User: How can a nanobody cover a largely greasy, helical site while also satisfying the polar groups within it? The target is the pEK499-p136 HEPN domain-containing protein from the Terrabacteria group.

Target sequence: MEYDEIFQRDFIARTLEIVEQYEKYVMKCVSENQQFEVTLLINCLLGLLVLPKEHCYRSIPNKPIKELEEWGLSPDFIQDWGSEDHHTLPKFVKKLRNAVAHTSLCLHGDGVQITSLEFKDKDGFCAVVPFDNLKTFVTKLAQSVKPPPKNMRDFR

Starting nanobody: QLQLQESGPGLVKPSETLSLTCTVSGGSISIFGYAWGWIRQPPGKGLEWIGDIFFGGITFYNPSLENRVTISVDTSKNQFSLKLSSVTAADTAVYYCARKLGFSLFSPNADVRGQGTLVTVSS

Folding the sequences together gives this model.
């Protein structure tokens, strides 16, 4: 559907802009409201995992998770890869997309702050990503997801 | 003053679909930093999370209900809705719509909650 395609391109660009604006202006003005920041980042993450079609992910690095500290990732965050034999970023993103599609997410906290987001999939996949690492991951993912070829993409 | 108001039939027959609408006033449902959800409380029992809807229409449902529940948004009316199919007497409860933020996500808690509306499932 035309709306769906236009929405995808606009959402990716807006997500990157929102994360940058949030870090630059909102966090400095309302840094004590971590709950608001958490929900914003979750909305960004879910949009980036669900709304883009599969081909939009072709530009993400095909590298092992152990080499992707700059993405905020660590092998320690994945407790179980389930049935997946290749522990690379594209496979990790696919597992996250599956966990979201199957509504298998859980927030963890210490009673004061939300500390991490858990993803599970039916094949036994389980990852728990600390929220600070999630910020880095969302930013890198937003920069790497390629929208569909140009059509009517000028949303401001 | 964000306000949430539930509306819909108070009585639903078994096997039919329960349908509720939440009207949001004093704020926009399109604000990117929030999620929106439904919670219920059966008589004499605790609060039960039904589901949350995020930006772009992405939904998460309580696994015990996911096969029967649909949450949707109508941004033009500043509303979101709940449909629960194939209801039984066990679905009798006070139903609340909610704005979701932080710890209230994926849980029976709410950042802002409506007053609730009783829905009785009875022949």
């Amino acid at each position: 559907m035309e709306y769906d395609e236009i929405f995808q391109r606009d959402f990716i660009a807006r997500t990157l802009e929102i994360v940058e604006q949030y870090e630059k202006y909102v966090m400095k003005c309302v840094s004590e409201n971590q709950q608001f920041e958490v929900t914003l980042l979750i909305n960004c993450l879910l949009g980036l995992l669900v709304l883009p079609k599969e081909h939009c992910y072709r530009s993400i690095p095909n590298k092992p998770i152990k080499e992707l500290e700059e993405w905020g990732l660590s092998p320690d965050f994945i407790q179980d890869w389930g049935s997946e034999d290749h522990h690379t970023l594209p496979k990790f993103v696919k597992k996250l997309r599956n966990a979201v599609a199957h509504t298998s997410l859980c927030l963890h906290g210490d009673g004061v702050q939300i500390t991490s987001l858990e993803f599970k999939d039916k094949d036994g996949f389980c990852a728990v990503v600390p929220f600070d690492n999630l910020k880095t991951f969302v930013t890198k993912l937003a920069q790497s997801v390629k929208p569909p070829p140009k059509n009517m993409r000028d949303f401001r | 003053q964000l306000q949430l108001q539930e509306s819909g039939p108070g009585l639903v027959k078994p096997s039919e679909t329960l349908s509720l609408t939440c009207t949001v006033s004093g704020g926009s449902i399109s604000i990117f930093g929030y999620a929106w959800g439904w919670i219920r409380q059966p008589p004499g029992k605790g609060l039960e999370w039904i589901g949350d809807i995020f930006f772009g229409g992405i939904t998460f449902y309580n696994p015990s209900l996911e096969n029967r529940v649909t949450i949707s948004v109508d941004t033009s009316k500043n509303q979101f809705s709940l449909k629960l199919s194939s209801v039984t007497a066990a679905d009798t409860a006070v139903y609340y719509c909610a704005r979701k933020l932080g710890f209230s996500l994926f849980s029976p808690n709410a950042d802002v909650r409506g007053q609730g509306t009783l829905v009785t499932v009875s022949s």

Advisor: It needs to fit the hydrophobic surface and replace the hydrogen bonds that buried polar groups lose with water. All structures and outcomes here are computed, and none has been tested experimentally. Numbering runs sequentially along each chain.

User: The binder's F54, in CDR2, rests on target I42 and L46. Is the variant with F to W at position 54 predicted to bind better, worse or the same?

Advisor: Worse, so the start remains the working design. No reliable pose emerges; the larger ring may not fit.

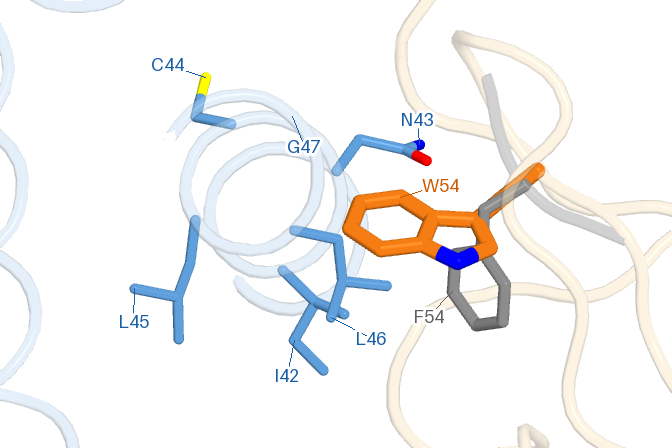
F to W at position 54, overlaid on the earlier pose near target I42 and L46, with the old side chain gray, the new orange and the target blue. Each close-up shows one of several predicted models, with close polar atoms joined by dashes; the text follows the consensus of the predictions, so the two can differ.

User: In CDR2, I58 touches target L46 and V50. Is I to W at position 58 a predicted improvement or a regression?

Advisor: A regression. The binder's placement becomes uncertain, perhaps because tryptophan crowds the helix.

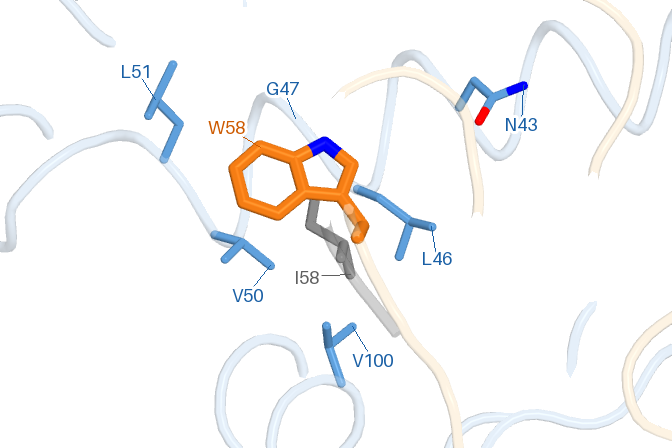
I to W at position 58, near target L46 and V50.

User: CDR2's F55 contacts target F11 and N43, and its backbone hydrogen-bonds to N43. Can F to Y at position 55 be regarded as beneficial?

Advisor: No, it is predicted to be detrimental, with no dependable pose. The added hydroxyl may be costly to bury.

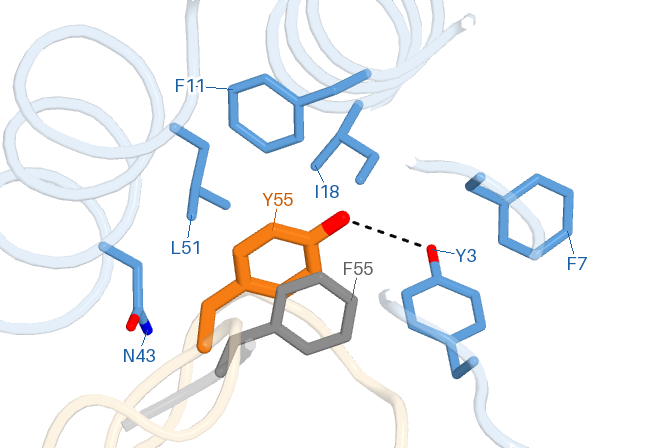
F to Y at position 55, near target F11 and N43.

User: CDR2's F60 lies against target L46, V100, T103 and L105. How does F to I at position 60 alter recognition?

Advisor: Predicted recognition improves, and this becomes the working design. Isoleucine touches only target L105, so contacts alone don't explain the gain. A compact hydrophobe may let the binder seat more comfortably.

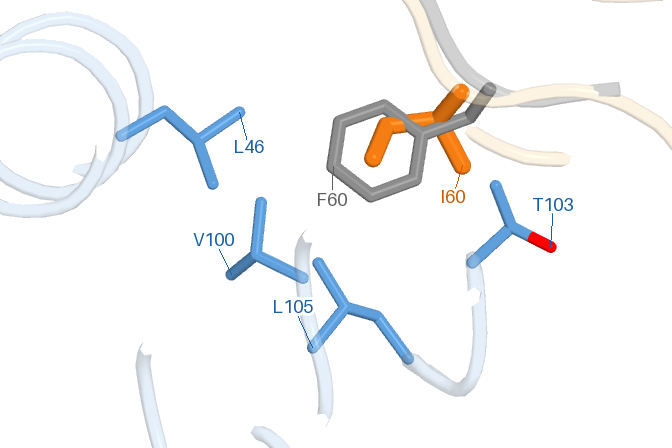
F to I at position 60, near target L46, V100, T103 and L105.

User: Binder F55 still meets target F11 and N43. What does F to L at position 55 do to binding?

Advisor: It weakens predicted binding. Leucine only grazes N43, losing the F11 contact and the backbone hydrogen bond, which suggests that the ring's reach matters.

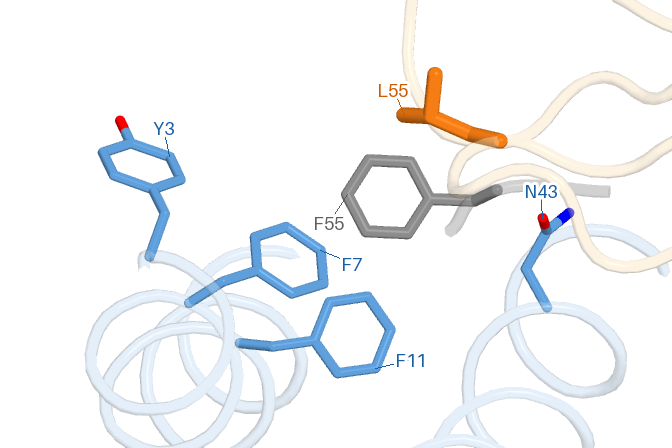
F to L at position 55, near target F11 and N43.

User: Binder I58 sits on target L46 and V50. Is predicted binding better after I to Y at position 58, or not?

Advisor: No, it's far worse, and the pose is unresolved. Like tryptophan, tyrosine may be too bulky here.

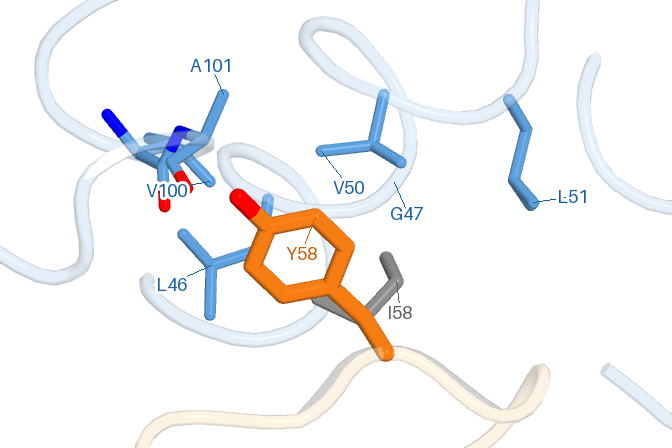
I to Y at position 58, overlaid on the earlier pose near target L46 and V50.

User: With I60 in place, binder F54 still touches target I42 and L46. Is F to W at position 54 now better, worse or the same as the working design?

Advisor: Far worse in the prediction, again without a trustworthy pose. Shrinking residue 60 apparently makes no room for this ring.

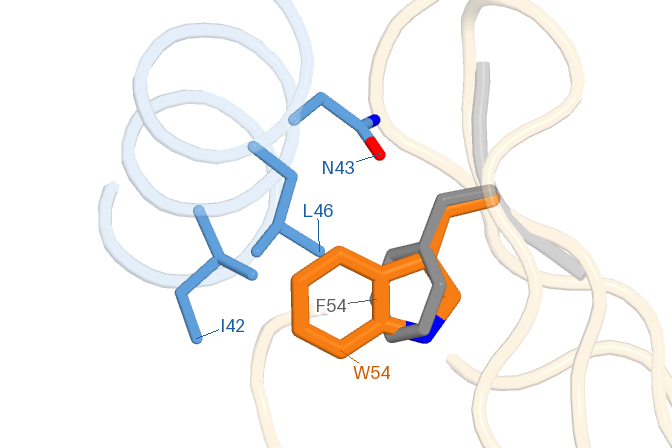
F to W at position 54, overlaid on the earlier pose near target I42, N43 and L46.

User: In CDR3, L101 leans on target F36 and T39. Is L to K at position 101 an improvement or a regression?

Advisor: A large predicted regression, leaving no clear binding mode. Lysine probably brings a charge where F36 favors a nonpolar partner.

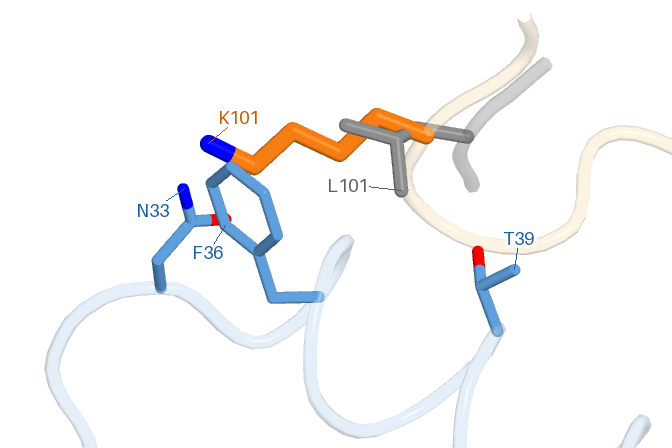
L to K at position 101, overlaid on the earlier pose near target F36 and T39.

User: Back to the binder's ring against target F11 and N43: can F to N at position 55 be regarded as beneficial?

Advisor: No, it is predicted to be highly detrimental. The complex is poorly defined, and a short amide presumably cannot replace aromatic packing against F11.

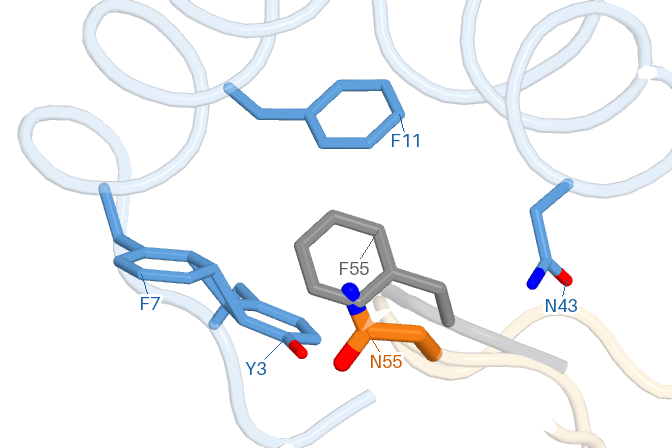
F to N at position 55, overlaid on the earlier pose near target F11 and N43.

User: How does F to T at position 54, replacing the ring on target I42 and L46, alter recognition?

Advisor: Modelled recognition worsens sharply, with no settled pose. Threonine may cover too little of this patch, whereas tryptophan may overfill it.

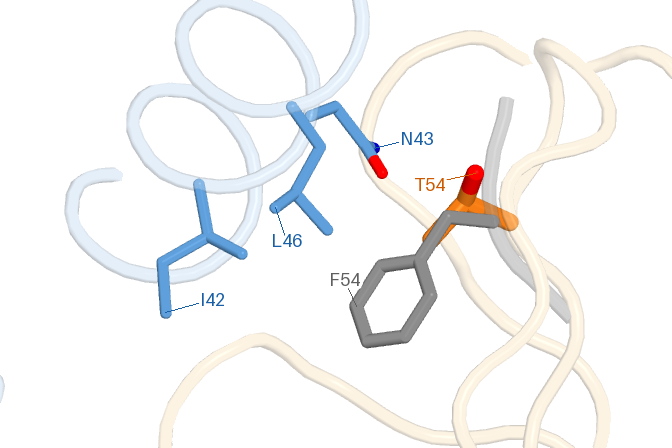
F to T at position 54, overlaid on the earlier pose near target I42 and L46.

User: CDR3's F103 lies along target G109, G111, V112, Q113 and I114. What does F to P at position 103 do to binding?

Advisor: It greatly weakens predicted binding, and the binder cannot be placed reliably. Proline restricts the backbone and may distort CDR3.

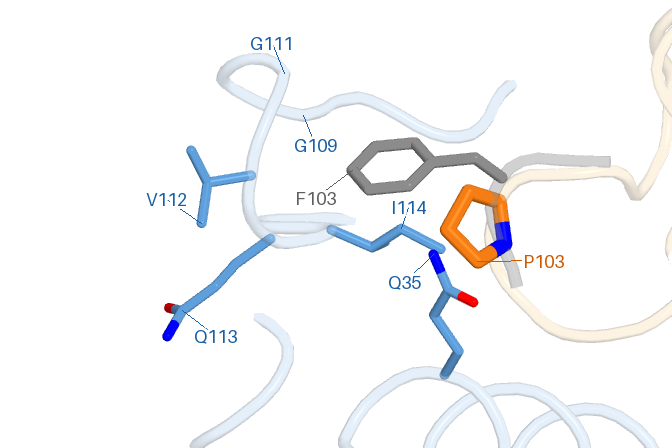
F to P at position 103, overlaid on the earlier pose near target V112, Q113 and I114.

User: CDR2's G56 just brushes target L51. Is binding better after G to F at position 56?

Advisor: No, it's predicted to be far worse, with no convincing pose. The turn may need glycine's flexibility, or lack room for a ring.

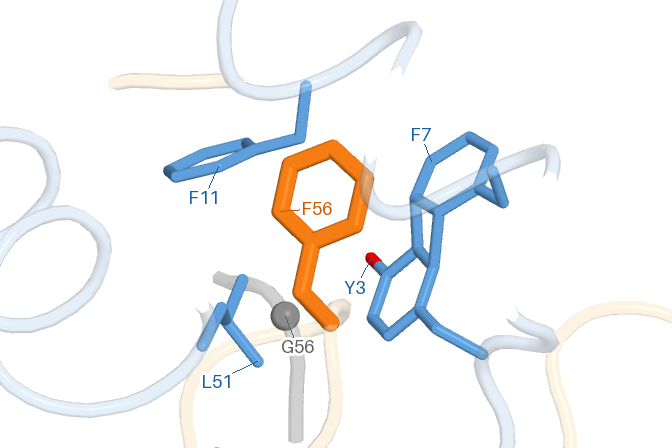
G to F at position 56, overlaid on the earlier pose near target F7, F11 and L51.

User: In CDR1, F32 nestles among target I18, L40 and C44. Is the variant with F to H at position 32 better, worse or the same?

Advisor: Far worse, as modelled, and its contacts are uncertain. Histidine is probably too polar for these hydrophobic neighbors.

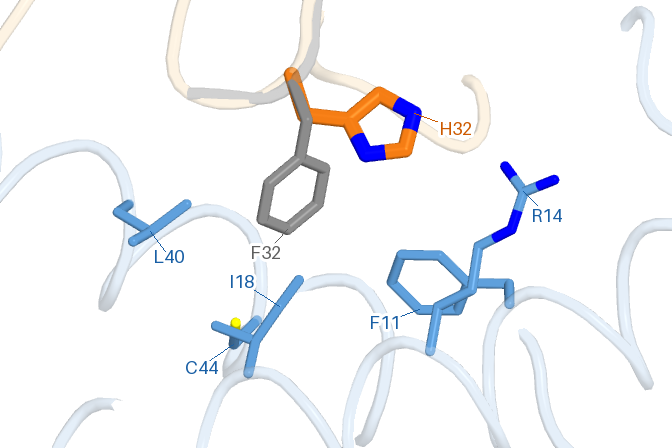
F to H at position 32, overlaid on the earlier pose near target I18, L40 and C44.

User: Binder I60 touches target L105. Is I to T at position 60 an improvement or a regression?

Advisor: A large predicted regression, without a credible pose. Threonine keeps the branching, so its smaller size or its hydroxyl is the likely problem.

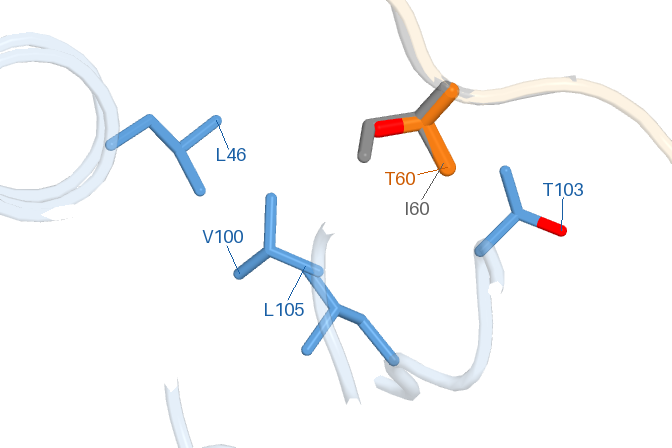
I to T at position 60, overlaid on the earlier pose near target L46 and L105.

User: CDR1's Y34 rests against target F36. Can Y to I at position 34 be regarded as beneficial?

Advisor: No, the replacement is predicted to be strongly detrimental. No firm arrangement emerges; isoleucine may fail to reach F36 as the ring does.

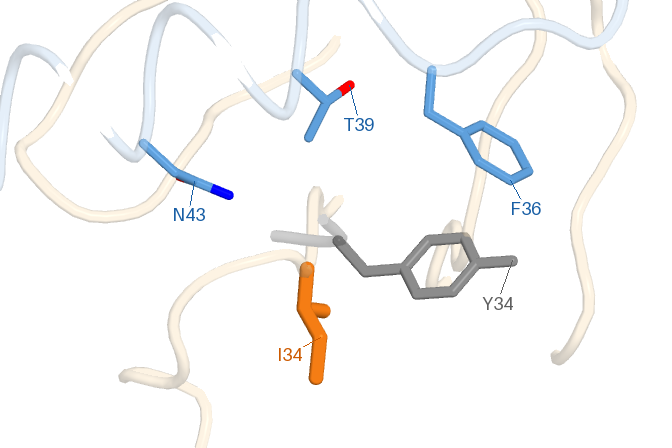
Y to I at position 34, near target F36, T39 and N43.

User: Binder F103 still spans target G109 and G111 through I114. How does F to Q at position 103 alter recognition?

Advisor: Predicted recognition improves greatly, and Q103 joins I60 in the working design. Glutamine contacts only target I114, which leaves the gain unexplained. A flexible polar side chain may suit this loop better than a bulky ring, without proline's backbone constraint.

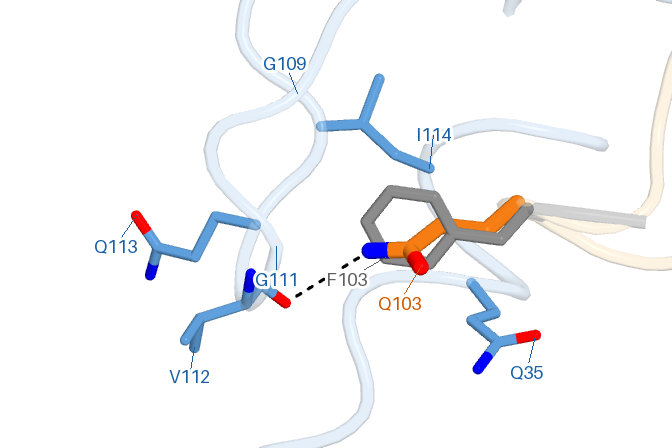
F to Q at position 103, near target V112, Q113 and I114.

User: Binder I60 now meets target L46, V100 and T103. What does I to F at position 60 do to binding?

Advisor: It greatly weakens predicted binding, so I60 stays. The ring touches target L46, T103 and L105, but binder I58 loses target L51, binder F106 loses target I42, and framework E66 loses its hydrogen bond to target T103. The extra bulk seems to shift the surrounding interface.

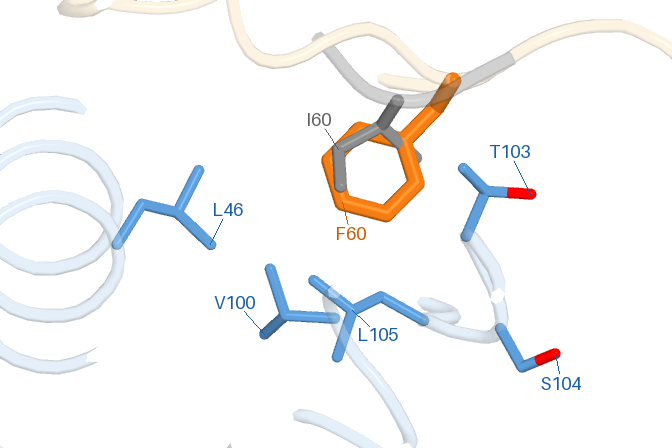
I to F at position 60, near target L46, T103 and L105.

User: Which design ranks highest overall?

Advisor: The one with F to I at position 60 and F to Q at position 103. It ranks far above the start, with a moderately confident predicted interface.

Its sequence: QLQLQESGPGLVKPSETLSLTCTVSGGSISIFGYAWGWIRQPPGKGLEWIGDIFFGGITIYNPSLENRVTISVDTSKNQFSLKLSSVTAADTAVYYCARKLGQSLFSPNADVRGQGTLVTVSS

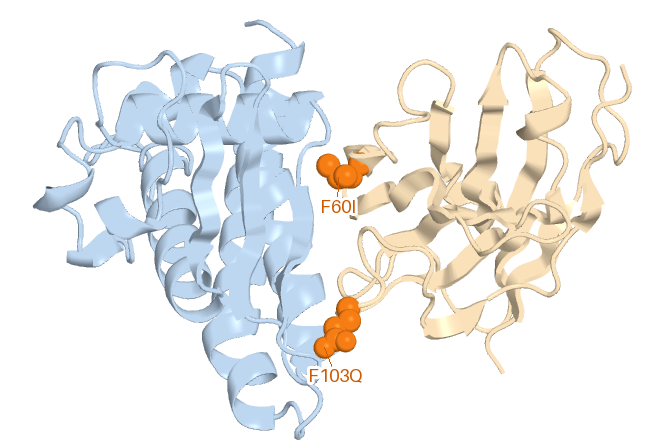
The final complex, with the target pale blue, the binder pale orange, and binder I60 and Q103 as orange spheres.

User: What does this target want from a binder?

Advisor: The predictions favor aromatic rings along the target's helices: binder F32 against I18, L40 and C44, binder Y34 against F36, binder F54 against I42 and L46, and binder F55 against F11. Aliphatic side chains suit binder positions 58, 60 and 101, with isoleucine at the first two and leucine at the third. Glutamine is favored at 103, beside target I114.

The binder's backbone supplies most of the polar partners, bonding to target N43 from positions 32, 34 and 55, and to target Q35 and T39 from G102. Binder E66 bonds to target T103, and binder L105 and F106 cover target L107, though no variant tests those residues.

The predictions argue against extra bulk at binder positions 54, 56, 58 and 60, added polarity or charge at 32, 54, 55, 60 and 101, aliphatic replacements for the rings at 34 and 55, and proline at 103.